Scientist: What is the target, and where does the binder sit?

Colleague: It is AAC3-I, a bacterial aminoglycoside acetyltransferase. A nanobody covers a site where aromatic side chains lie among acidic ones. Every structure and binding outcome here is computed, not measured.

Scientist: The target sequence is: MGQNMEIDNFLKIERLAENDLPKFIQLIRLFEAVFEMKNFSIPDSEHLQKLLNQNNFYVFVALLENKIVGGLTSYVLEQYYSEKPLAYIYDLAVDTNWQRQGIGKKLITATNQFYTEKGFEEVFVQADKVDDYALDFYRSTKPTAEEQVVHFYYTLKN

The starting nanobody, numbered sequentially rather than by an antibody scheme, is: QVQLVESGGGLVQAGDSLRLSCAASGRGFSTSVMGWFRQALGKEREFVAVIGWSGRTKYYTDSVKGRFTISRDNAKNTVYLQMNSLKPEDTAVYYCARRPPMLTPRGQRRLNSIYWGQGTQVTVSS

Computed backbone of the complex, before any changes:
């Protein structure tokens, strides 16, 4: 309502570049807060910089007056059935004080636009089937389709 | 601080019913995914039931389907497990679990985001 009009005037969606390590760290701290991660130790700056330098990992953030209020991470999967890659949206979060104001949808829109311009075949994302908050959000972004899959885990001894 | 306190456990006979309650404190209960897990002596903790924030979505492990019902009352910050037709193999410590909604493919595996209660013992004699 009135807050949505204020947000639209000042909200920026930005794709992080190699020199945006401080913003990437701030997004990771936002993930920590929104996911309520206990005893989390952020990896070394060198590791995070390596991720930003790679051409298979893209980060999008939402900024209000230079403060990160949301963002998502995504990975590129090269295919051997097509020359067009797939993009996998991994983590997405919006600051709890700013949720339900369209920020997450704008992040998805910007991400889809970016990968469309790069000639990708598809952007896909997964959510826990019991997490109907997350399901409601993704359904509201009007995906082409949704499918049910089983996600198997193999814990490795490292 | 999020705290979860289970109650309602006890010693019962096979075929009996019990209702477990989990009272949650702290913010965020009404958007949380809530669940029940159990751990029998000498075994790993196993999933029993889970319920989404709205109460619309519920899942159960196969061995309890048709006998157990998970529910929640967001006004009371409480989640329940109604256990009917109890069997000796249901004997375990039952734990309440809470996590925030997460737009992540590893939600169930992001263990450091899960809050656990202290547990309540359920013992079913034959």
């Amino acid at each position: 309502m009135g807050q949505n009009m204020e947000i639209d005037n000042f909200l920026k969606i930005e794709r992080l570049a190699e020199n945006d390590l401080p913003k990437f760290i701030q997004l990771i701290r936002l993930f920590e807060a929104v996911f309520e991660m206990k005893n989390f130790s952020i990896p070394d700056s060198e590791h995070l910089q390596k991720l930003l330098n790679q051409n298979n990992f893209y980060v999008f953030v939402a900024l209000l007056e230079n403060k990160i209020v949301g963002g998502l991470t995504s990975y590129v999967l090269e295919q051997y059935y097509s020359e067009k890659p797939l993009a996998y949206i991994y983590d997405l979060a919006v600051d709890t004080n700013w949720q339900r104001q369209g920020i997450g949808k704008k992040l998805i829109t910007a991400t889809n636009q970016f990968y469309t311009e790069k000639g990708f075949e598809e952007v896909f994302v997964q959510a826990d089937k019991v997490d109907d908050y997350a399901l409601d959000f993704y359904r509201s972004t009007k995906p082409t389709a949704e499918e049910q899959v089983v996600h198997f885990y193999y814990t490795l001894k490292n | 601080q999020v705290q979860l306190v289970e109650s309602g456990g006890g010693l019962v006979q096979a075929g009996d019913s019990l209702r477990l309650s989990c009272a949650a404190s702290g913010r965020g209960f009404s958007t949380s995914v809530m669940g029940w897990f159990r751990q029998a002596l000498g075994k790993e903790r196993e999933f029993v039931a889970v319920i989404g924030w709205s109460g619309r979505t519920k899942y159960y492990t196969d061995s309890v389907k048709g006998r157990f019902t998970i529910s929640r009352d967001n006004a009371k910050n409480t989640v329940y497990l109604q256990m009917n037709s109890l069997k000796p193999e249901d004997t375990a410590v039952y734990y309440c679990a809470r996590r925030p909604p997460m737009l992540t493919p590893r939600g169930q595996r992001r263990l450091n985001s899960i809050y656990w209660g202290q547990g309540t013992q359920v013992t079913v004699s034959s």

We compare each design with the best so far, the incumbent. Does S54G in CDR2 give better affinity?

Colleague: No, predicted affinity is about equal. Serine hydrogen-bonds to target D132, and glycine does so through its backbone, which may make the side chain dispensable. Serine stays.

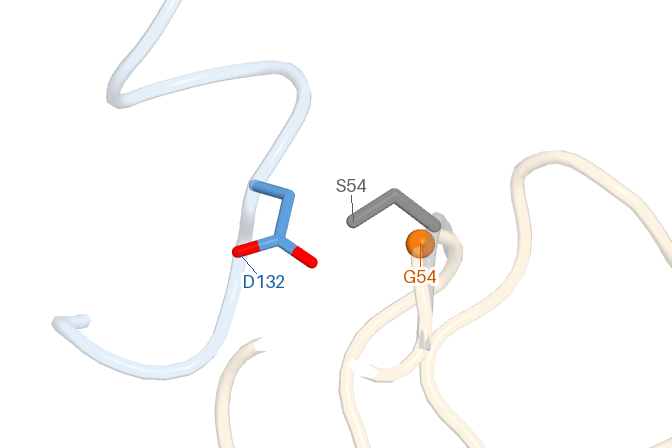
S54G beside target D132, with the old side chain gray, the new one orange and target residues blue. Here and below, any dashes link polar atoms that lie close in one sampled model; a bond that most other predictions lack is treated as absent in the text.

Scientist: Does R99E in CDR3 damage binding?

Colleague: It does; predicted binding suffers. Arginine forms salt bridges with target D128 and D131. The glutamate cannot be placed reliably, but repulsion from those acids is a plausible cause.

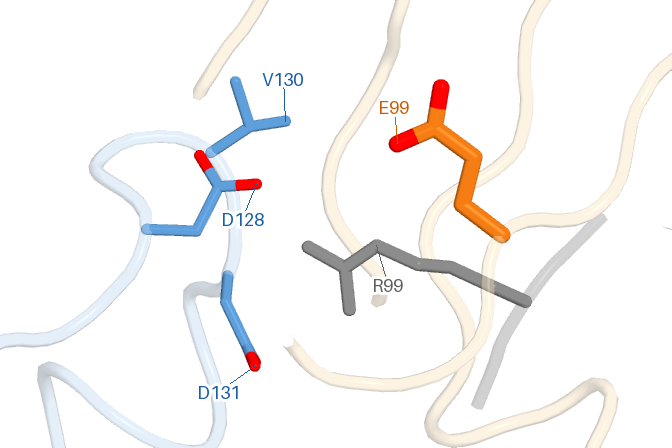
R99E near target D128, V130 and D131.

Scientist: Which way does binding move with I51L in CDR2?

Colleague: Nowhere; the prediction stays flat. Both side chains only graze target V130. Elsewhere, binder Y115 loses its hydrogen bond to target E36 at no apparent cost.

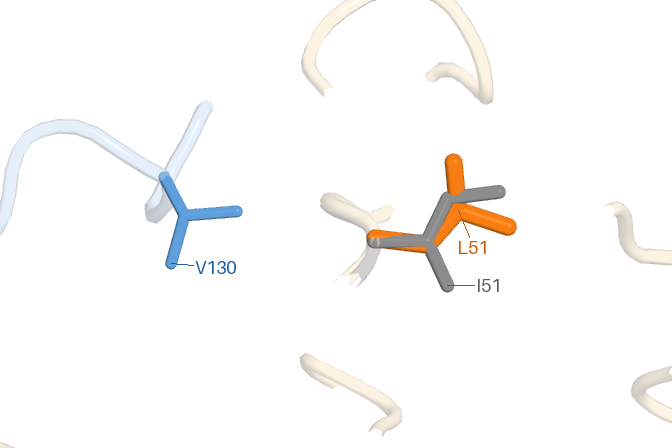
I51L near target V130.

Scientist: Should R98V+I114T in CDR3 go into affinity maturation?

Colleague: It is optional; predicted binding seems unaffected, so the incumbent stands. Valine gives up the salt bridge to target E36, while threonine keeps the backbone hydrogen bond to target K38. New contacts, including binder T31 against target Y133, may compensate.

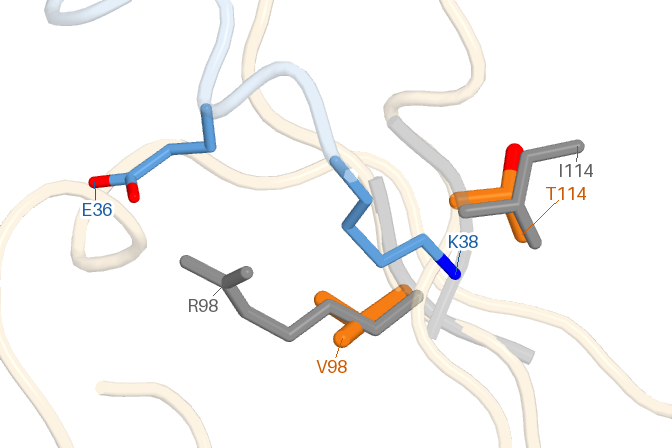
R98V+I114T with target E36 and K38.

Scientist: How do you rate S54K+R106N for affinity?

Colleague: Null, most likely, in the prediction. Lysine trades the hydrogen bond to target D132 for a salt bridge to target D136. In CDR3, asparagine loses arginine's marginal contact with target Y90. Neither is kept.

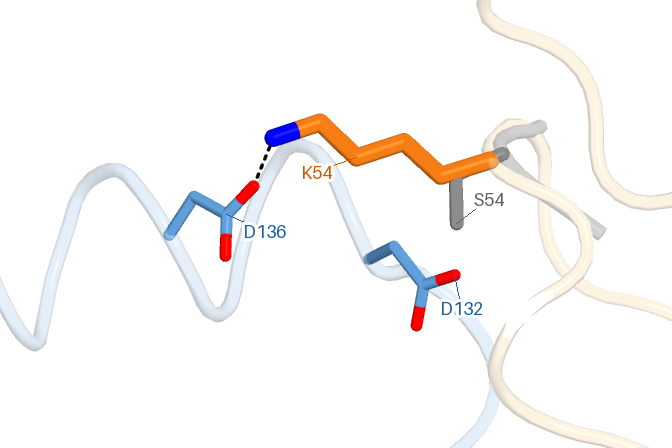
S54K with target D132 and D136.

Scientist: True or false: L103D in CDR3 would favor binding.

Colleague: False; predicted binding is unaffected. Leucine nestles among target L92, A134, F137 and Y138, sharing a backbone hydrogen bond with L92. Aspartate leaves that hydrophobic pocket and merely brushes target F35 and D131. The contacts don't explain why this costs nothing. The starting design remains the incumbent.

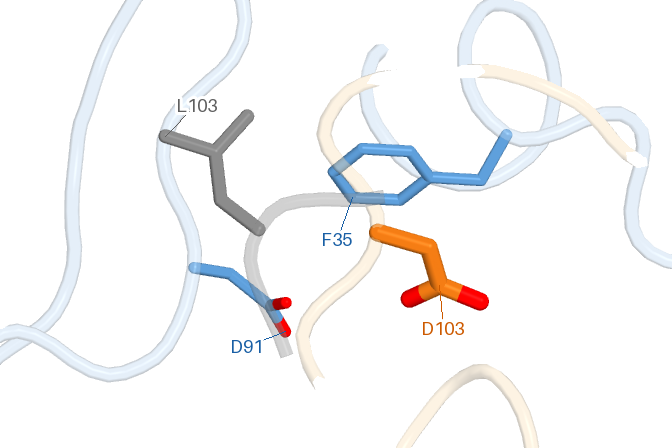
L103D near target F35 and D91, with the old binder laid onto the new pose.

Scientist: Does R106L+Y115A in CDR3 give better affinity than the incumbent has?

Colleague: Yes, predicted affinity is better, and both replacements are carried forward. Leucine rests against target Y90, which arginine hardly reaches. Alanine gives up tyrosine's hydrogen bond to target E36 and most of its contact with target K38. A hydrophobic side chain suits an aromatic neighbor, but neither replacement can take the credit alone.

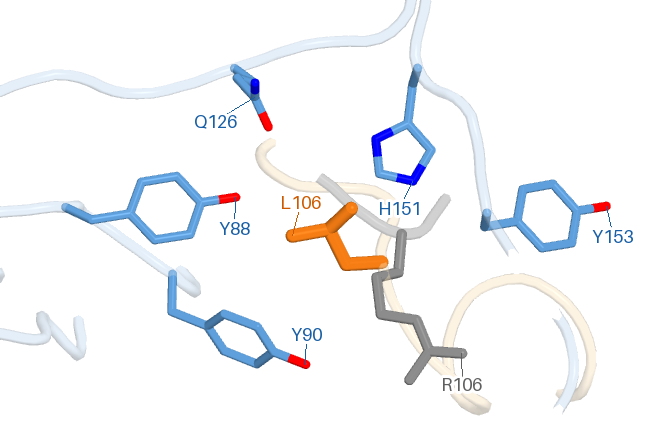
R106L among target Y88, Y90, Q126, H151 and Y153.

Scientist: Does G107L in CDR3 harm binding?

Colleague: It doesn't; predicted binding is stable. Neither residue makes a lasting contact with the target in this incumbent, so leucine seems to have nothing to engage. Glycine stays.

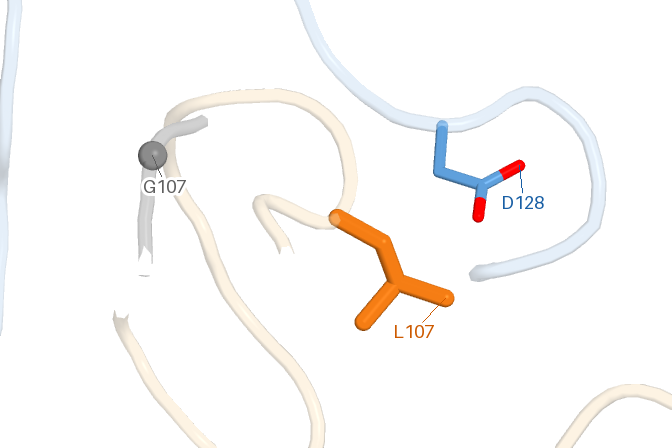
G107L and target D128, with the old binder laid onto the new pose.

Scientist: Which direction does L106V take binding?

Colleague: Nowhere; it is predicted to stay flat, and leucine remains. The shorter valine loses touch with target Y90, but binder P105 and R110 now meet that ring, perhaps covering for it.

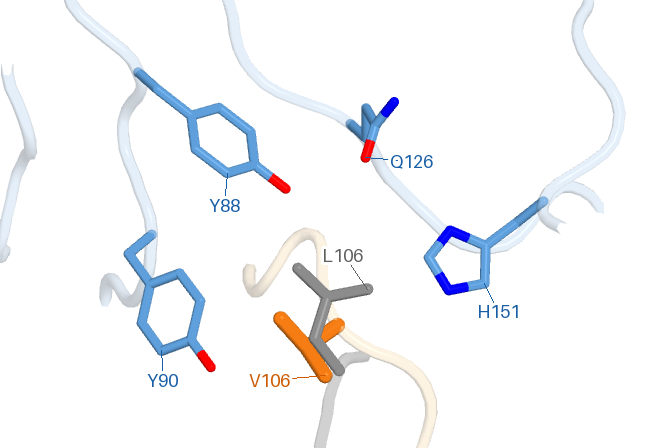
L106V near target Y88, Y90, Q126 and H151.

Scientist: Should W53S in CDR2 join the maturation round?

Colleague: Yes; it seems to boost predicted binding and becomes part of the incumbent. Tryptophan's packing against target D132 and Y133 disappears, while the backbone hydrogen bond to D132 survives. Binder L103 and T104 regain hydrogen bonds to target L92 and D91, respectively. Removing bulk here may let CDR3 settle better.

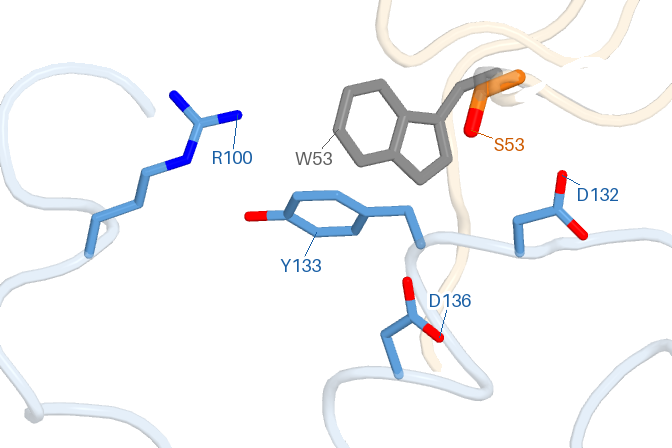
W53S with target R100, D132, Y133 and D136.

Scientist: Is P101A in CDR3 positive, negative or null for affinity?

Colleague: Most likely null, as computed. Alanine lies against target Y133 as proline does, suggesting the proline ring is not essential. The incumbent is unchanged.

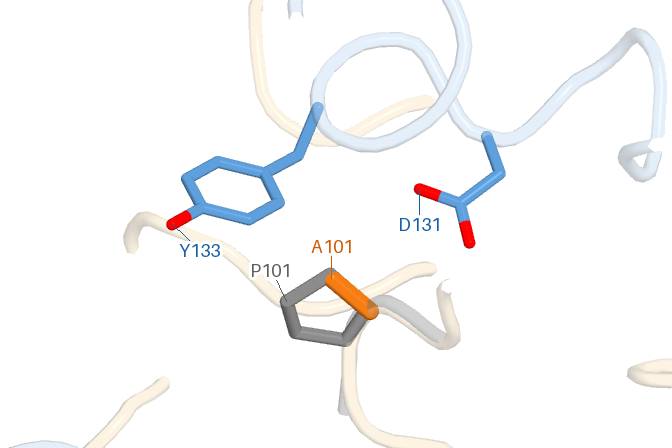
P101A beside target D131 and Y133.

Scientist: True or false: P101Q+S113R in CDR3 would favor binding.

Colleague: False; it is predicted to disfavor binding. Glutamine keeps the contact with target Y133 and adds a hydrogen bond to target Q99. Arginine leans on target F35 but forfeits serine's hydrogen bond to its backbone. Binder S54 and T57 also lose contacts with target D132. The larger side chains may unsettle the fit, though either could be responsible.

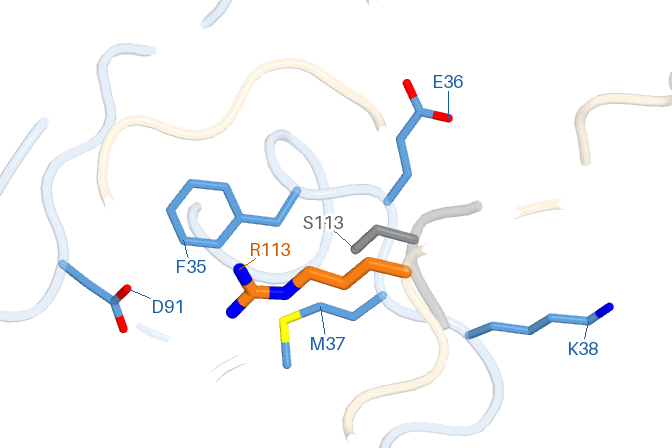
S113R with target F35, E36, M37, K38 and D91.

Scientist: Does P100M+L103F in CDR3 improve affinity?

Colleague: No, modelled affinity is about equal, and neither is adopted. Methionine keeps proline's contacts with target F35 and E36 and also reaches V34. Phenylalanine abandons leucine's pocket for target F35 and M37. Gains and losses may cancel.

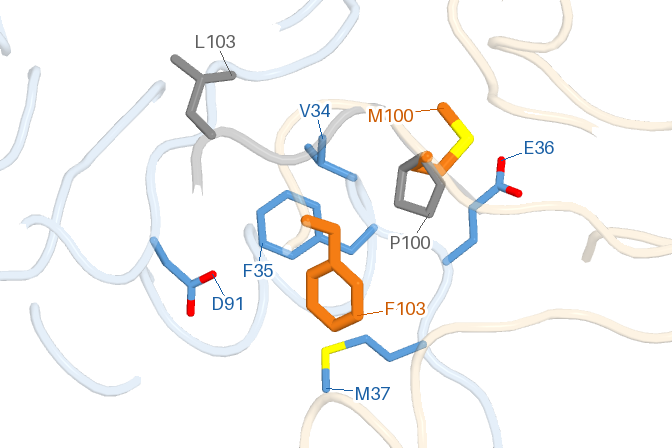
P100M+L103F near target V34, F35, E36, M37 and D91, with the old binder laid onto the new pose.

Scientist: Does L103R damage binding?

Colleague: It doesn't; predicted binding improves, making this the incumbent. Arginine leaves the hydrophobic pocket, lies along target F35 and forms a salt bridge with target D91. Binder M102 gains contacts with target L92 and Y133. Aspartate and phenylalanine also leave the pocket but cannot form that bridge, so charge pairing, with methionine taking over the pocket, plausibly explains the gain.

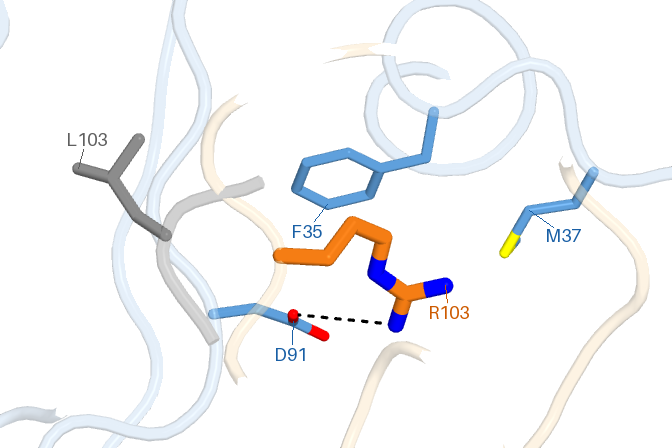
L103R near target F35, M37 and D91, with the old binder laid onto the new pose.

Scientist: Where does binding go with P100V?

Colleague: Downward, in the prediction. Both residues touch target F35 and E36, so the contacts don't explain it. Since methionine is tolerated in an earlier pair, valine's branching near the backbone might suit this loop poorly.

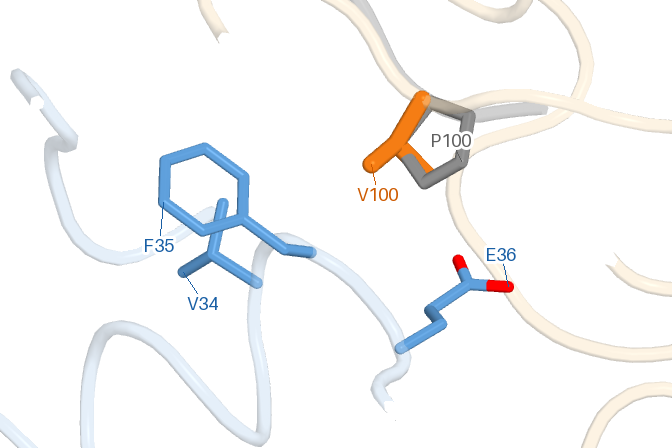
P100V beside target V34, F35 and E36.

Scientist: Should R109N+N112R in CDR3 go into maturation?

Colleague: No; it seems to undermine predicted binding severely. Binder position 109 exchanges a hydrogen bond to target H151 and contact with Y153 for a hydrogen bond to target D91. Position 112 loses its backbone pairing with target K38 and only skims M37. Binder R103 also loses its salt bridge. The loop may lose anchors on both sides, but the two effects cannot be separated.

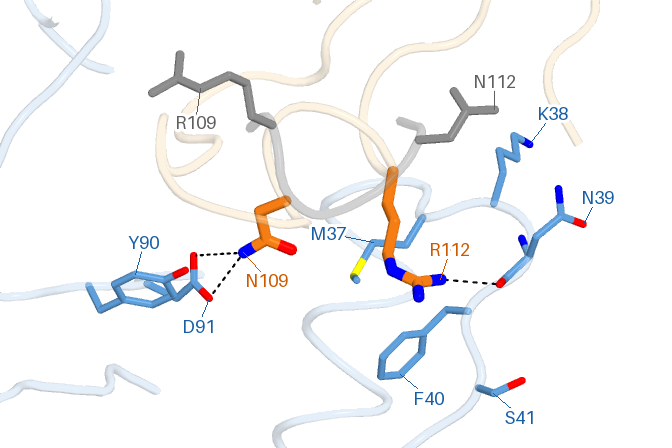
R109N+N112R with target M37, K38, N39, F40, S41, Y90 and D91.

Scientist: How do you rate S53V?

Colleague: Negative, most likely, with a large predicted drop. Valine keeps the backbone hydrogen bond to target D132 and touches target Y133, but lacks the hydroxyl that also bonds to D132. Binder M102 loses pocket contacts with target L92 and A134. Like tryptophan, valine may disturb how CDR3 sits.

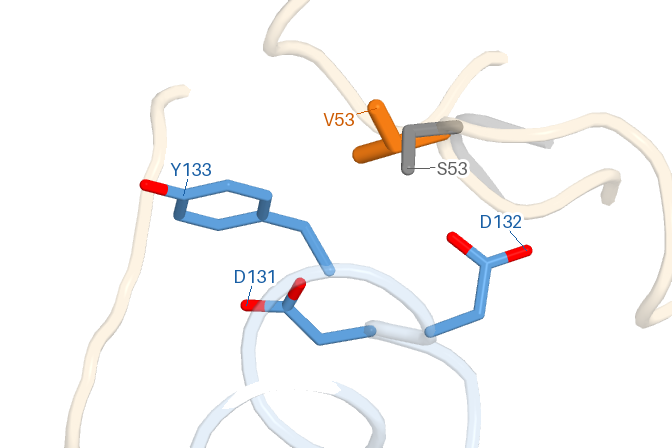
S53V beside target D131, D132 and Y133.

Scientist: True or false: on the current incumbent, G107L would favor binding.

Colleague: True, as predicted, and it is kept. Glycine scarcely meets target Y90, whereas leucine presses against both Y90 and D91. Binder S54, R56 and T57 also gain contacts with target D132, though binder S53 loses its side-chain bond there. This replacement is neutral before W53S and L103R, which suggests that the rearranged loop now brings it within reach.

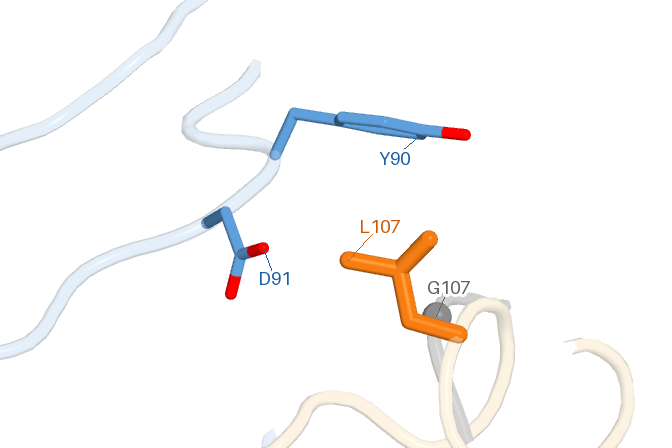
G107L with target Y90 and D91.

Scientist: Which design is best overall?

Colleague: The one carrying W53S+L103R+R106L+G107L+Y115A. It is predicted to bind far better than the start, and its interface is modelled with confidence.

Its sequence is: QVQLVESGGGLVQAGDSLRLSCAASGRGFSTSVMGWFRQALGKEREFVAVIGSSGRTKYYTDSVKGRFTISRDNAKNTVYLQMNSLKPEDTAVYYCARRPPMRTPLLQRRLNSIAWGQGTQVTVSS

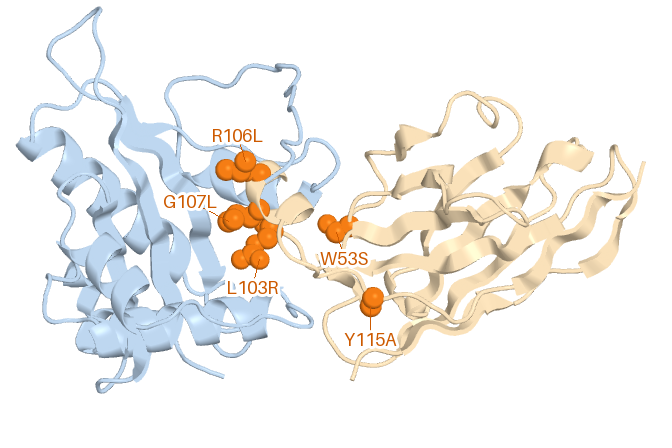
The final complex, with the target pale blue, the binder pale orange and side chains that differ from the start as orange spheres.

Scientist: What does this target want from a binder?

Colleague: The predictions favor a CDR3 that meets the target's acids with arginines: binder R99 at target D128, and binder R103 at target D91. They also favor hydrophobic side chains, with binder M102 in the pocket of target L92, A134, F137 and Y138, and binder L106 and L107 against target Y90. In CDR2, they prefer a small serine at 53, with polar neighbors around target D132.

They favor keeping binder R109, N112 and S113, which hydrogen-bond to target H151, K38 and F35, respectively, though that evidence comes from paired replacements. They disfavor glutamate at binder position 99, valine at 100, and valine or tryptophan at 53. They also suggest retrying a neutral replacement once the loop around it has changed.